# A minibinder on the helical face of a retrotransposon gag domain

The starting design is a 90-residue minibinder that rests mainly through its second and third helices on a retrotransposon gag domain-containing protein from Coluteocarpeae. All structures and outcomes here come from computation, not experiment.

Target sequence: MIQTNGRSWRIQDPDSPFPWHNNPDEYMDWEKKCEFNFNLHNISNINRVKLAVSEFNDYALRWWEQVVTAREIGGALEVSTWEEMKRIMRQRFIPSYSERATF

Starting binder: QKKKYSAKELKKIAKALRKILRKFSKSKNGKRYAVIGGQSVSKPQISAVLAIIEEALKGKNDPKLYKFLQKMIKKHAKRYEKVFKELLKQ

The two are predicted to dock like this:
């Protein structure tokens, strides 16, 4: 069971705790869909991050909160740009991030 | 069941969320979660929902953007129904 917090909270989501189910191709599709909507609607960089976080279900959001907390304790800058968020997400959900480019 | 929230209701929710965010900022070593309506909500959750509501409330003259933001608000209202109900009591 991936939801280890023991709570039965859910939003009647038939998919999974993540929109992309820990699948790198599904993650990239989600990322591209987000970017398409952000560009279409002229969403500011700081709001892009907030809107993407709003798409997270329980598990993804708890993980993201751990990332933010660890960065704050370590003195890192706040995640306030979509590019920085994409970097963090890719490191987590794309096991071969540097090898994603195919040859 | 999802329910649409009026601008008046969204203003009340936004006001309450701003107050909660200020408490996070003032608590220095802080509080990372608030319990609202029996649900634990984090600073990023509150900040994201507030940002969506504030963009919708700015009275944008862009009907497509407004419709998009209303869909996002309805998704959050479904997910955090008890939170929204509790905040509207204030």
């Amino acid at each position: 069971m991936i939801q280890t917090n023991g709570r039965s909270w859910r939003i009647q989501d038939p998919d999974s705790p993540f929109p992309w189910h820990n699948n790198p191709d599904e993650y990239m599709d989600w990322e591209k869909k987000c970017e398409f909507n952000f560009n279409l609607h002229n969403i500011s960089n700081i709001n892009r991050v907030k809107l993407a976080v709003s798409e997270f279900n329980d598990y993804a959001l708890r993980w993201w909160e751990q990332v933010v907390t660890a960065r704050e304790i370590g003195g890192a800058l706040e995640v306030s740009t979509w590019e920085e968020m994409k970097r963090i997400m890719r490191q987590r959900f794309i096991p071969s991030y540097s090898e994603r480019a195919t040859f | 069941q999802k329910k649409k929230y009026s601008a008046k209701e969204l203003k009340k929710i936004a006001k309450a969320l701003r107050k909660i965010l200020r408490k996070f900022s003032k608590s220095k070593n802080g509080k990372r979660y608030a319990v609202i309506g029996g649900q634990s909500v984090s600073k990023p959750q509150i900040s994201a929902v507030l940002a969506i509501i504030e963009e919708a409330l700015k009275g944008k003259n862009d009907p497509k953007l407004y419709k998009f933001l209303q869909k996002m608000i309805k998704k959050h209202a479904k997910r955090y129904e008890k939170v929204f109900k509790e905040l509207l009591k204030q």

Binder helix 2 runs across the target from E65 and L61, past S54, L51 and K50, to N47. Helix 3 lies alongside, reaching from target N37 and H41 over L51 and E55 to the loop at F56 and N57. Two binder strand residues, Y33 and S42, hydrogen-bond to target E65. Each variant is made from the baseline, the best design up to that point, and compared with it.

## The middle of helix 2

With I52A/E55L, predicted affinity rises. Binder I52 packs against target L51 and S54, whereas alanine only grazes L51. Binder E55 gives up a hydrogen bond to target N47, and the leucine replacing it packs on N47 and L51. A nonpolar neighbour plausibly suits the target's leucine better than a carboxylate, though either substitution could be responsible. Both enter the baseline.

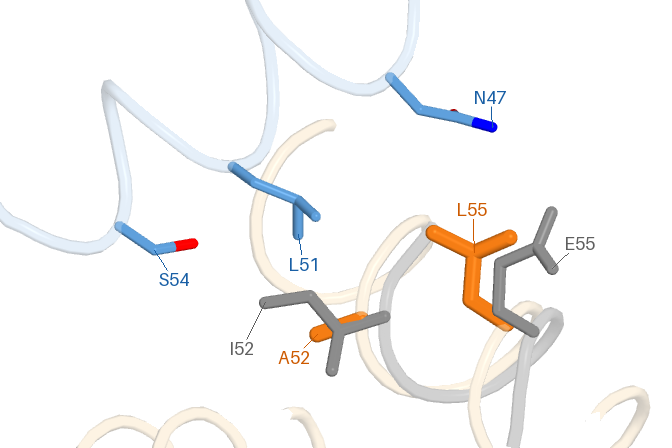
Binder E55L and I52A beside target N47, L51 and S54, with old side chains gray, new ones orange and target residues blue. Each close-up shows one of several predicted models, with close polar atoms joined by dashes; the discussion ignores those that don't recur across predictions.

A48G/K64E raises predicted affinity again. Binder A48, which in the baseline rests on target V53, becomes a glycine that lightly brushes K50, L51 and S54. Binder residue 64 just reaches target H41 as either lysine or glutamate, and binder L69 loses its packing on L51. These contacts offer no clear explanation, although removing a methyl group may let the helix sit more comfortably. Both substitutions are kept.

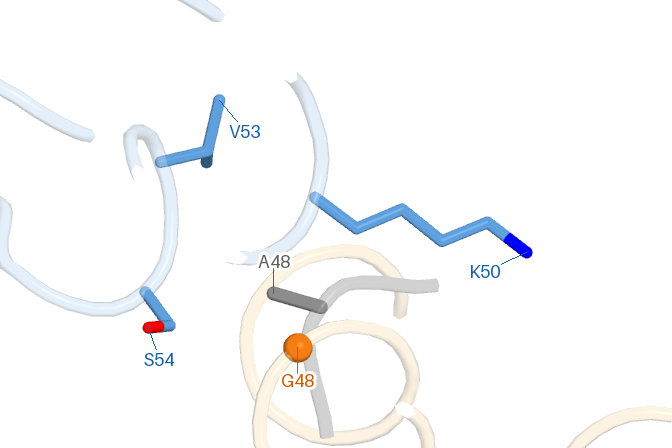
Binder A48G near target K50, V53 and S54.

## Helix 3 and neighbouring positions

Predicted affinity falls sharply with L55M/R79Q. Methionine at binder 55 adds packing on target I43 and L51 to the contact with N47. Binder R79, however, hydrogen-bonds to the backbone of target F56 and forms a salt bridge with D58, while the shorter, neutral glutamine only skims S54 and F56. Losing that charge pair is a plausible cause, and the baseline stays.

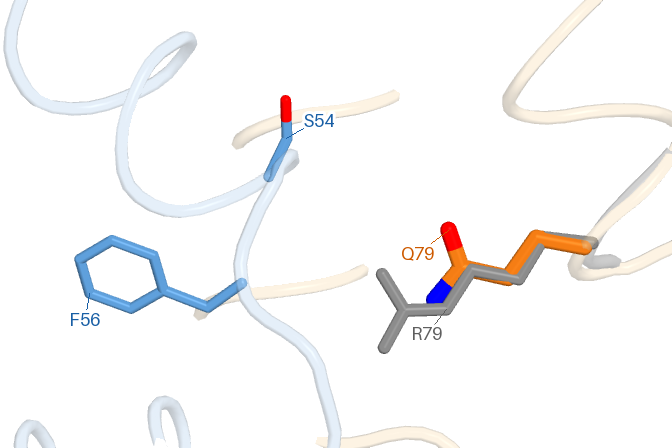
Binder R79Q near target S54 and F56, with the old binder superimposed on the new pose.

L21K/H76N leaves predicted affinity about level. Binder L21, in helix 1, has no consistent target contact, and lysine there brings a like charge near target K50. Binder H76 packs on target S54, while asparagine hydrogen-bonds to its backbone. Binder L55 and L69 also gain packing on target L51, and R79 on N57. Gains and costs may cancel, and neither substitution is adopted.

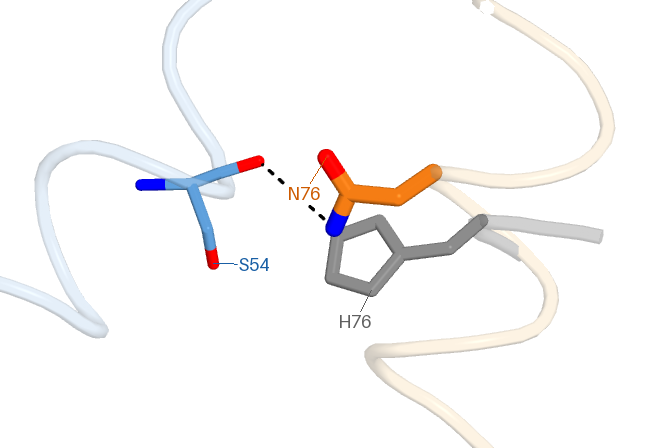
Binder H76N beside target S54.

L65K/F68I brings a large fall in predicted affinity. Lysine at binder 65 packs on target H41, as leucine does, and adds a hydrogen bond to its backbone. Binder F68 spans target N37 and H41, but isoleucine reaches only H41. The broad aromatic ring probably covers this patch in a way the new bond cannot replace. The pair is dropped.

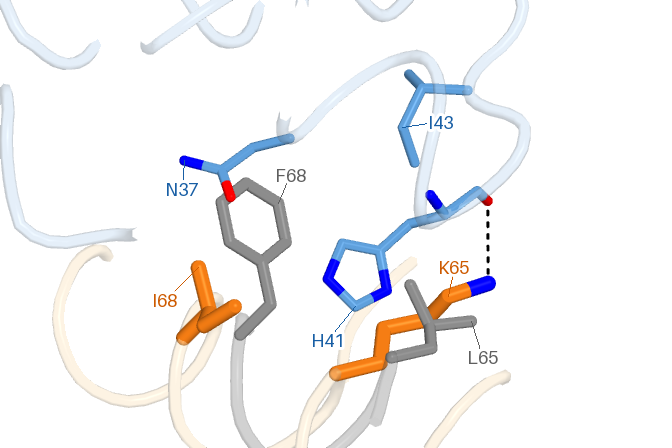
Binder F68I and L65K with target N37, H41 and I43.

For E64Y/M72V, predicted affinity falls. Tyrosine at binder 64 is as marginal to target H41 as glutamate. Binder M72 lies across target L51 and E55, whereas valine, apparently too short, makes no lasting contact. Binder P44 also loses its packing on target E65. The baseline is retained.

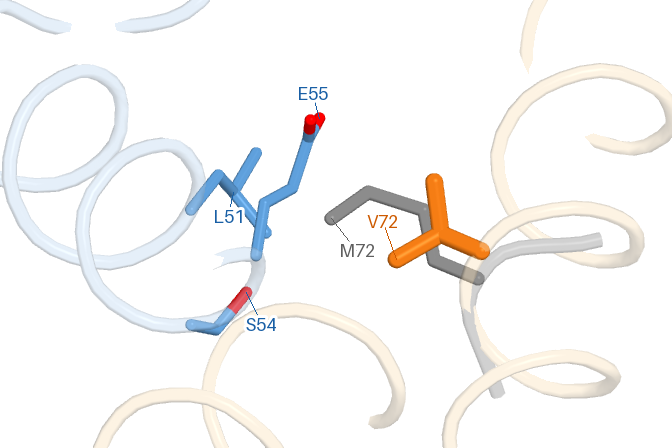
Binder M72V facing target L51, S54 and E55.

## Where both helices meet the target

Under G48M/L65Q, predicted affinity falls steeply. Methionine replaces the light touch of binder G48 with packing on target V53 and S54, perhaps crowding a close approach. Glutamine at binder 65 exchanges leucine's packing on target H41 for hydrogen bonds to the backbone of H41 and N42. As with lysine, new backbone bonds from this position fail to rescue the variant, which is discarded.

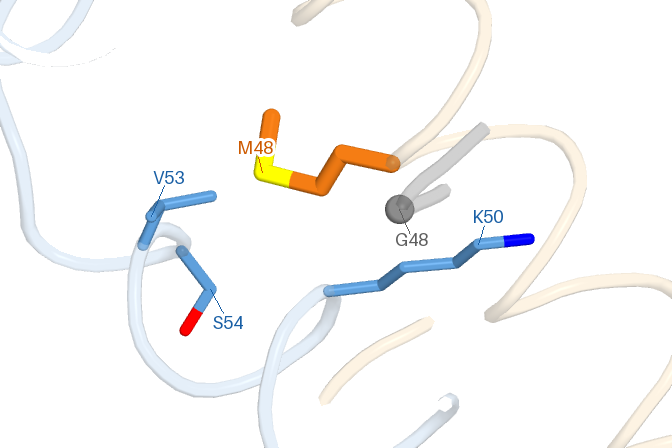
Binder G48M beside target K50, V53 and S54.

L55E/K75F also lowers predicted affinity greatly. Glutamate at binder 55 recovers the hydrogen bond to target N47, but lies against I43 and L51, nonpolar surroundings that may make a charge costly to bury. Binder K75 has no stable contact in the baseline, and phenylalanine only brushes target S54 and F56. Neither is carried forward.

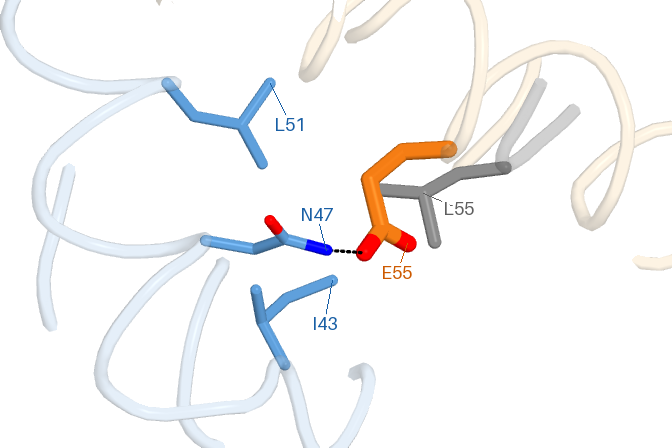
Binder L55E among target I43, N47 and L51.

Predicted affinity is essentially unchanged by E64Q/K75R. Binder residue 64 remains at the fringe of target H41. Arginine at binder 75 forms a salt bridge with target E55 that the baseline lysine lacks, while binder P44 loses its packing on target E65. A charge pair exposed to water often contributes little, which may apply here. The baseline holds.

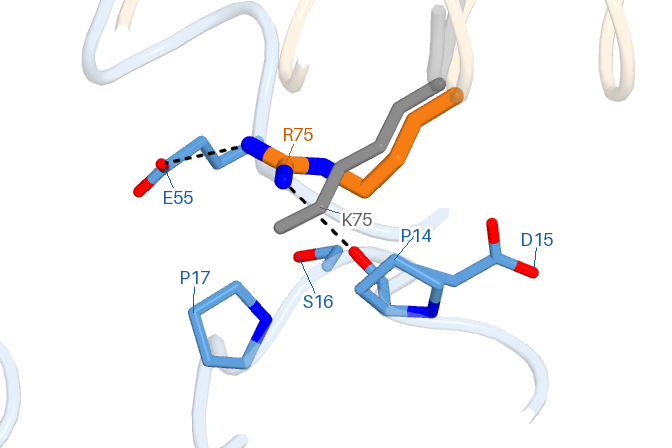
Binder K75R with target E55 and the P14, D15, S16 and P17 segment.

With A51I/M72L comes a steep fall in predicted affinity. Isoleucine at binder 51 packs on target K50, as alanine does, but leucine at binder 72 loosens methionine's hold on target L51 and E55 to a glancing contact. The binder shifts, and S42 loses its bond to target E65, while R79 loses F56 and D58. Either branched side chain might disturb the fit, and both are set aside.

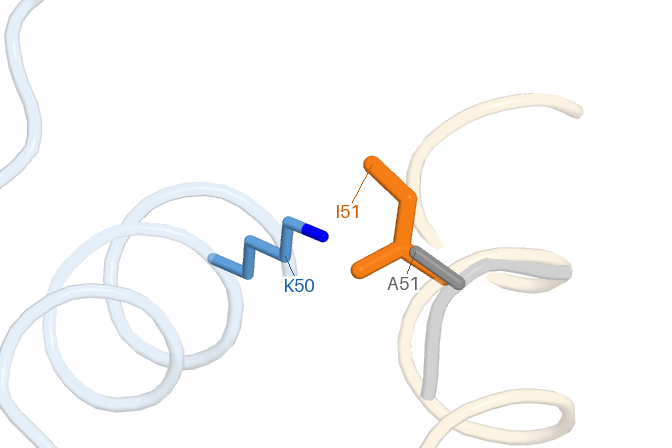
Binder A51I against target K50, with the old binder superimposed on the new pose.

F68T/M72Y sends predicted affinity far down. Threonine at binder 68 loses target N37 and scarcely reaches H41. Tyrosine at binder 72 keeps the packing on target L51 and E55 and adds a hydrogen bond to E55, yet binder S42 and H76 lose their contacts with target E65 and S54, respectively. The missing phenylalanine ring is again a suspect, though tyrosine's bulk may contribute. The baseline is unchanged.

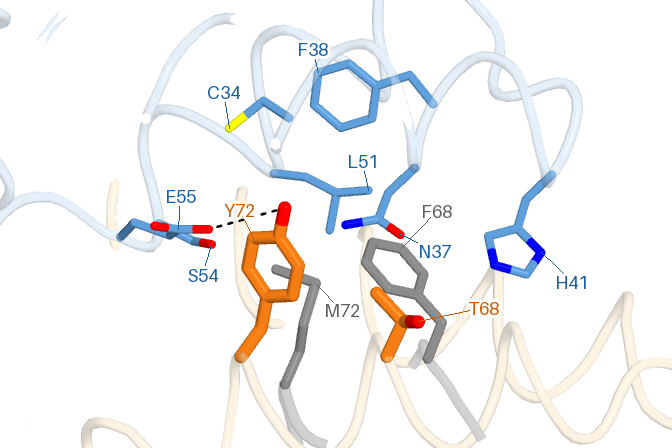
Binder M72Y and F68T with target C34, N37, F38, H41, L51, S54 and E55.

Predicted affinity falls heavily for A52R/F68A. The variant has no reliable modelled pose, so its contacts cannot be read. It puts a long, charged side chain where binder A52 grazes target L51, and removes the ring covering target N37 and H41. Either could plausibly unseat the binder, and neither is kept.

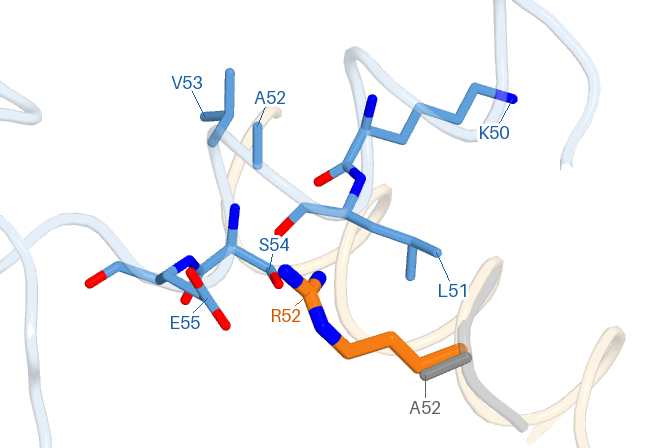
Binder A52R near target residues K50 through E55, with the variant superimposed on the earlier design's pose.

G48A/A52I restores two starting residues, and predicted affinity falls markedly. Alanine at binder 48 now packs on target S54, and isoleucine at binder 52 on target L51, where the smaller residues make only slight contact. Together with the earlier variants, this suggests that helix 2 fits best with little bulk here, although the two positions are not separated. G48 and A52 remain.

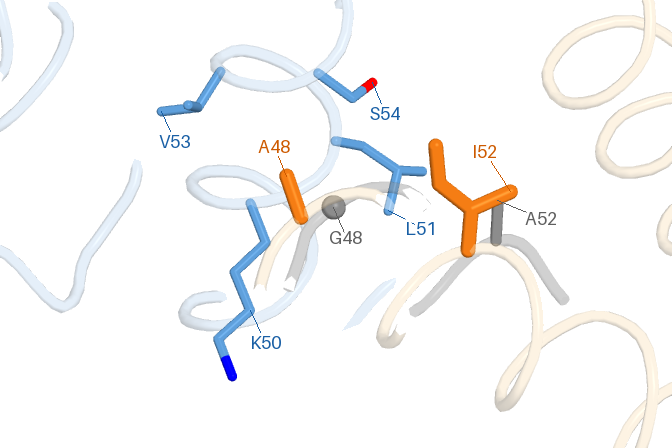
Binder G48A and A52I facing target K50, L51, V53 and S54.

## Around target L61 and D58

P44L/Q45M makes predicted affinity rise. Leucine at binder 44 keeps proline's packing on target L61 and E65. Methionine at binder 45 packs on L61, as glutamine does, and extends to target S54. Nearby, binder R32 gains a hydrogen bond to target T69, and Y33 takes over from S42 in bonding to target E65. Better nonpolar cover for L61 is a reasonable interpretation, and the pair joins the baseline.

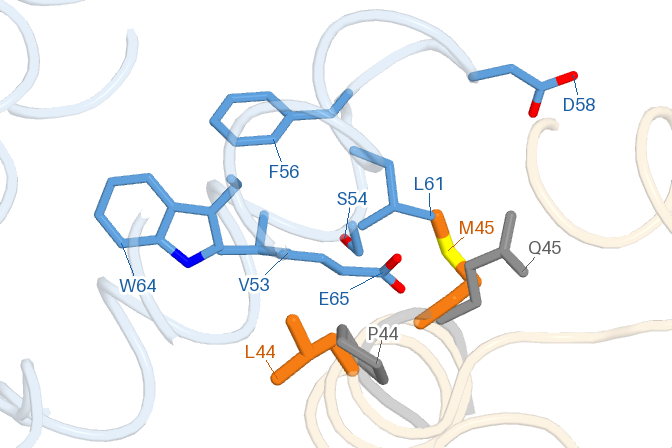
Binder P44L and Q45M with target V53, S54, F56, D58, L61, W64 and E65.

After L44I/L55F, predicted affinity falls a long way. Isoleucine at binder 44 adds target V53 and W64 to leucine's partners, and binder S42 regains its bond to target E65. Phenylalanine at binder 55 packs on target N47 just as leucine does. The contacts do not account for the loss. Both leucines stay.

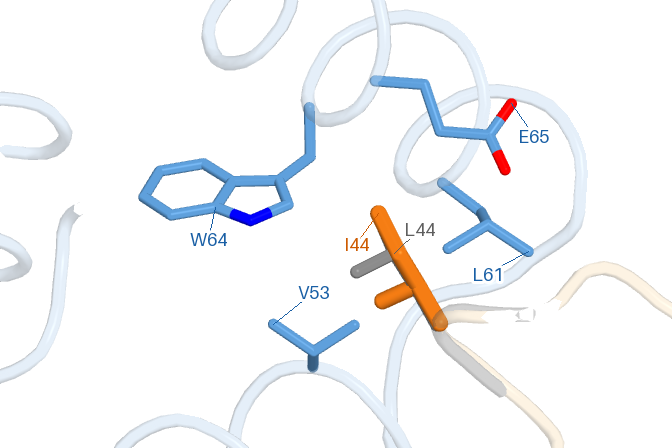
Binder L44I among target V53, L61, W64 and E65.

V49I/R79K barely moves predicted affinity. Binder residue 49 grazes target S54 as either valine or isoleucine. Lysine at binder 79 loses arginine's backbone bond to target F56 and its packing on N57, but keeps the salt bridge with D58, and binder S42 bonds to target E65 again. Set against the glutamine variant, this suggests that positive charge is the important feature at 79, though the accompanying substitutions differ. The baseline is not replaced.

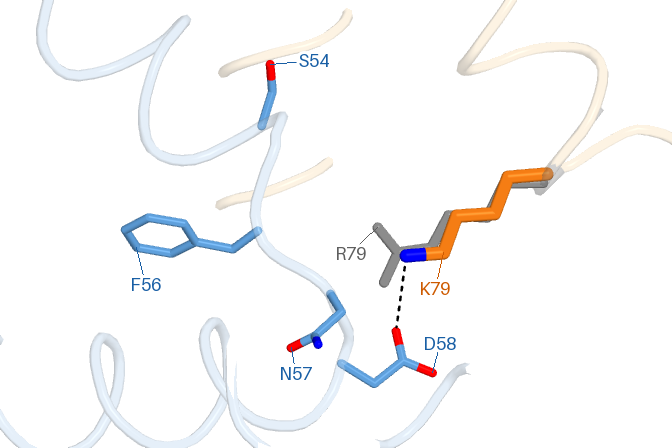
Binder R79K beside target S54, F56, N57 and D58.

## The assembled interface

The best design carries P44L/Q45M/A48G/I52A/E55L/K64E. Its predicted affinity is far above that of the start, and its interface is modelled with confidence.

Final binder: QKKKYSAKELKKIAKALRKILRKFSKSKNGKRYAVIGGQSVSKLMISGVLAAIELALKGKNDPELYKFLQKMIKKHAKRYEKVFKELLKQ

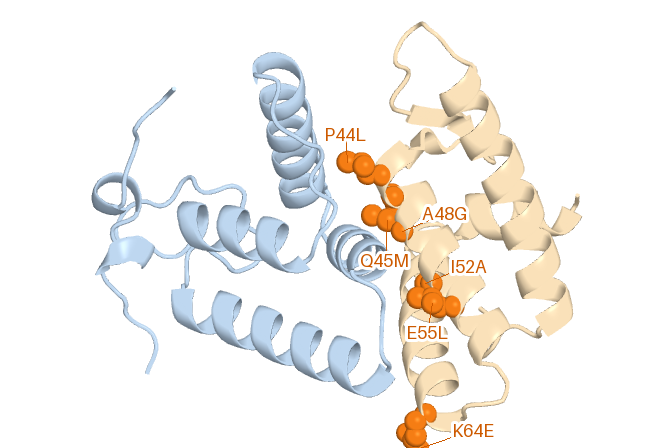
The final complex, with the target pale blue, the binder pale orange and side chains that differ from the start shown as orange spheres.

Because every variant pairs substitutions, the preferences at single positions are inferences. On binder helix 2, the predictions favor nonpolar L44 and M45 over target L61, small G48, A51 and A52 along the target's K50 to S54 stretch, and leucine at 55 beside target N47.

On helix 3, they favor L65 and aromatic F68 against target H41, with the ring also covering N37, flexible M72 across target L51 and E55, and arginine or lysine at 79 for target D58. Binder H76 meets target S54, where asparagine also appears tolerated. Binder R32 and Y33 complete the interface with hydrogen bonds to target T69 and E65.

The predictions argue against adding bulk to the middle of helix 2, replacing L55, F68 or M72 with the alternatives tried, and removing the positive charge at 79. They also disfavor trading well-fitted nonpolar side chains for extra hydrogen bonds.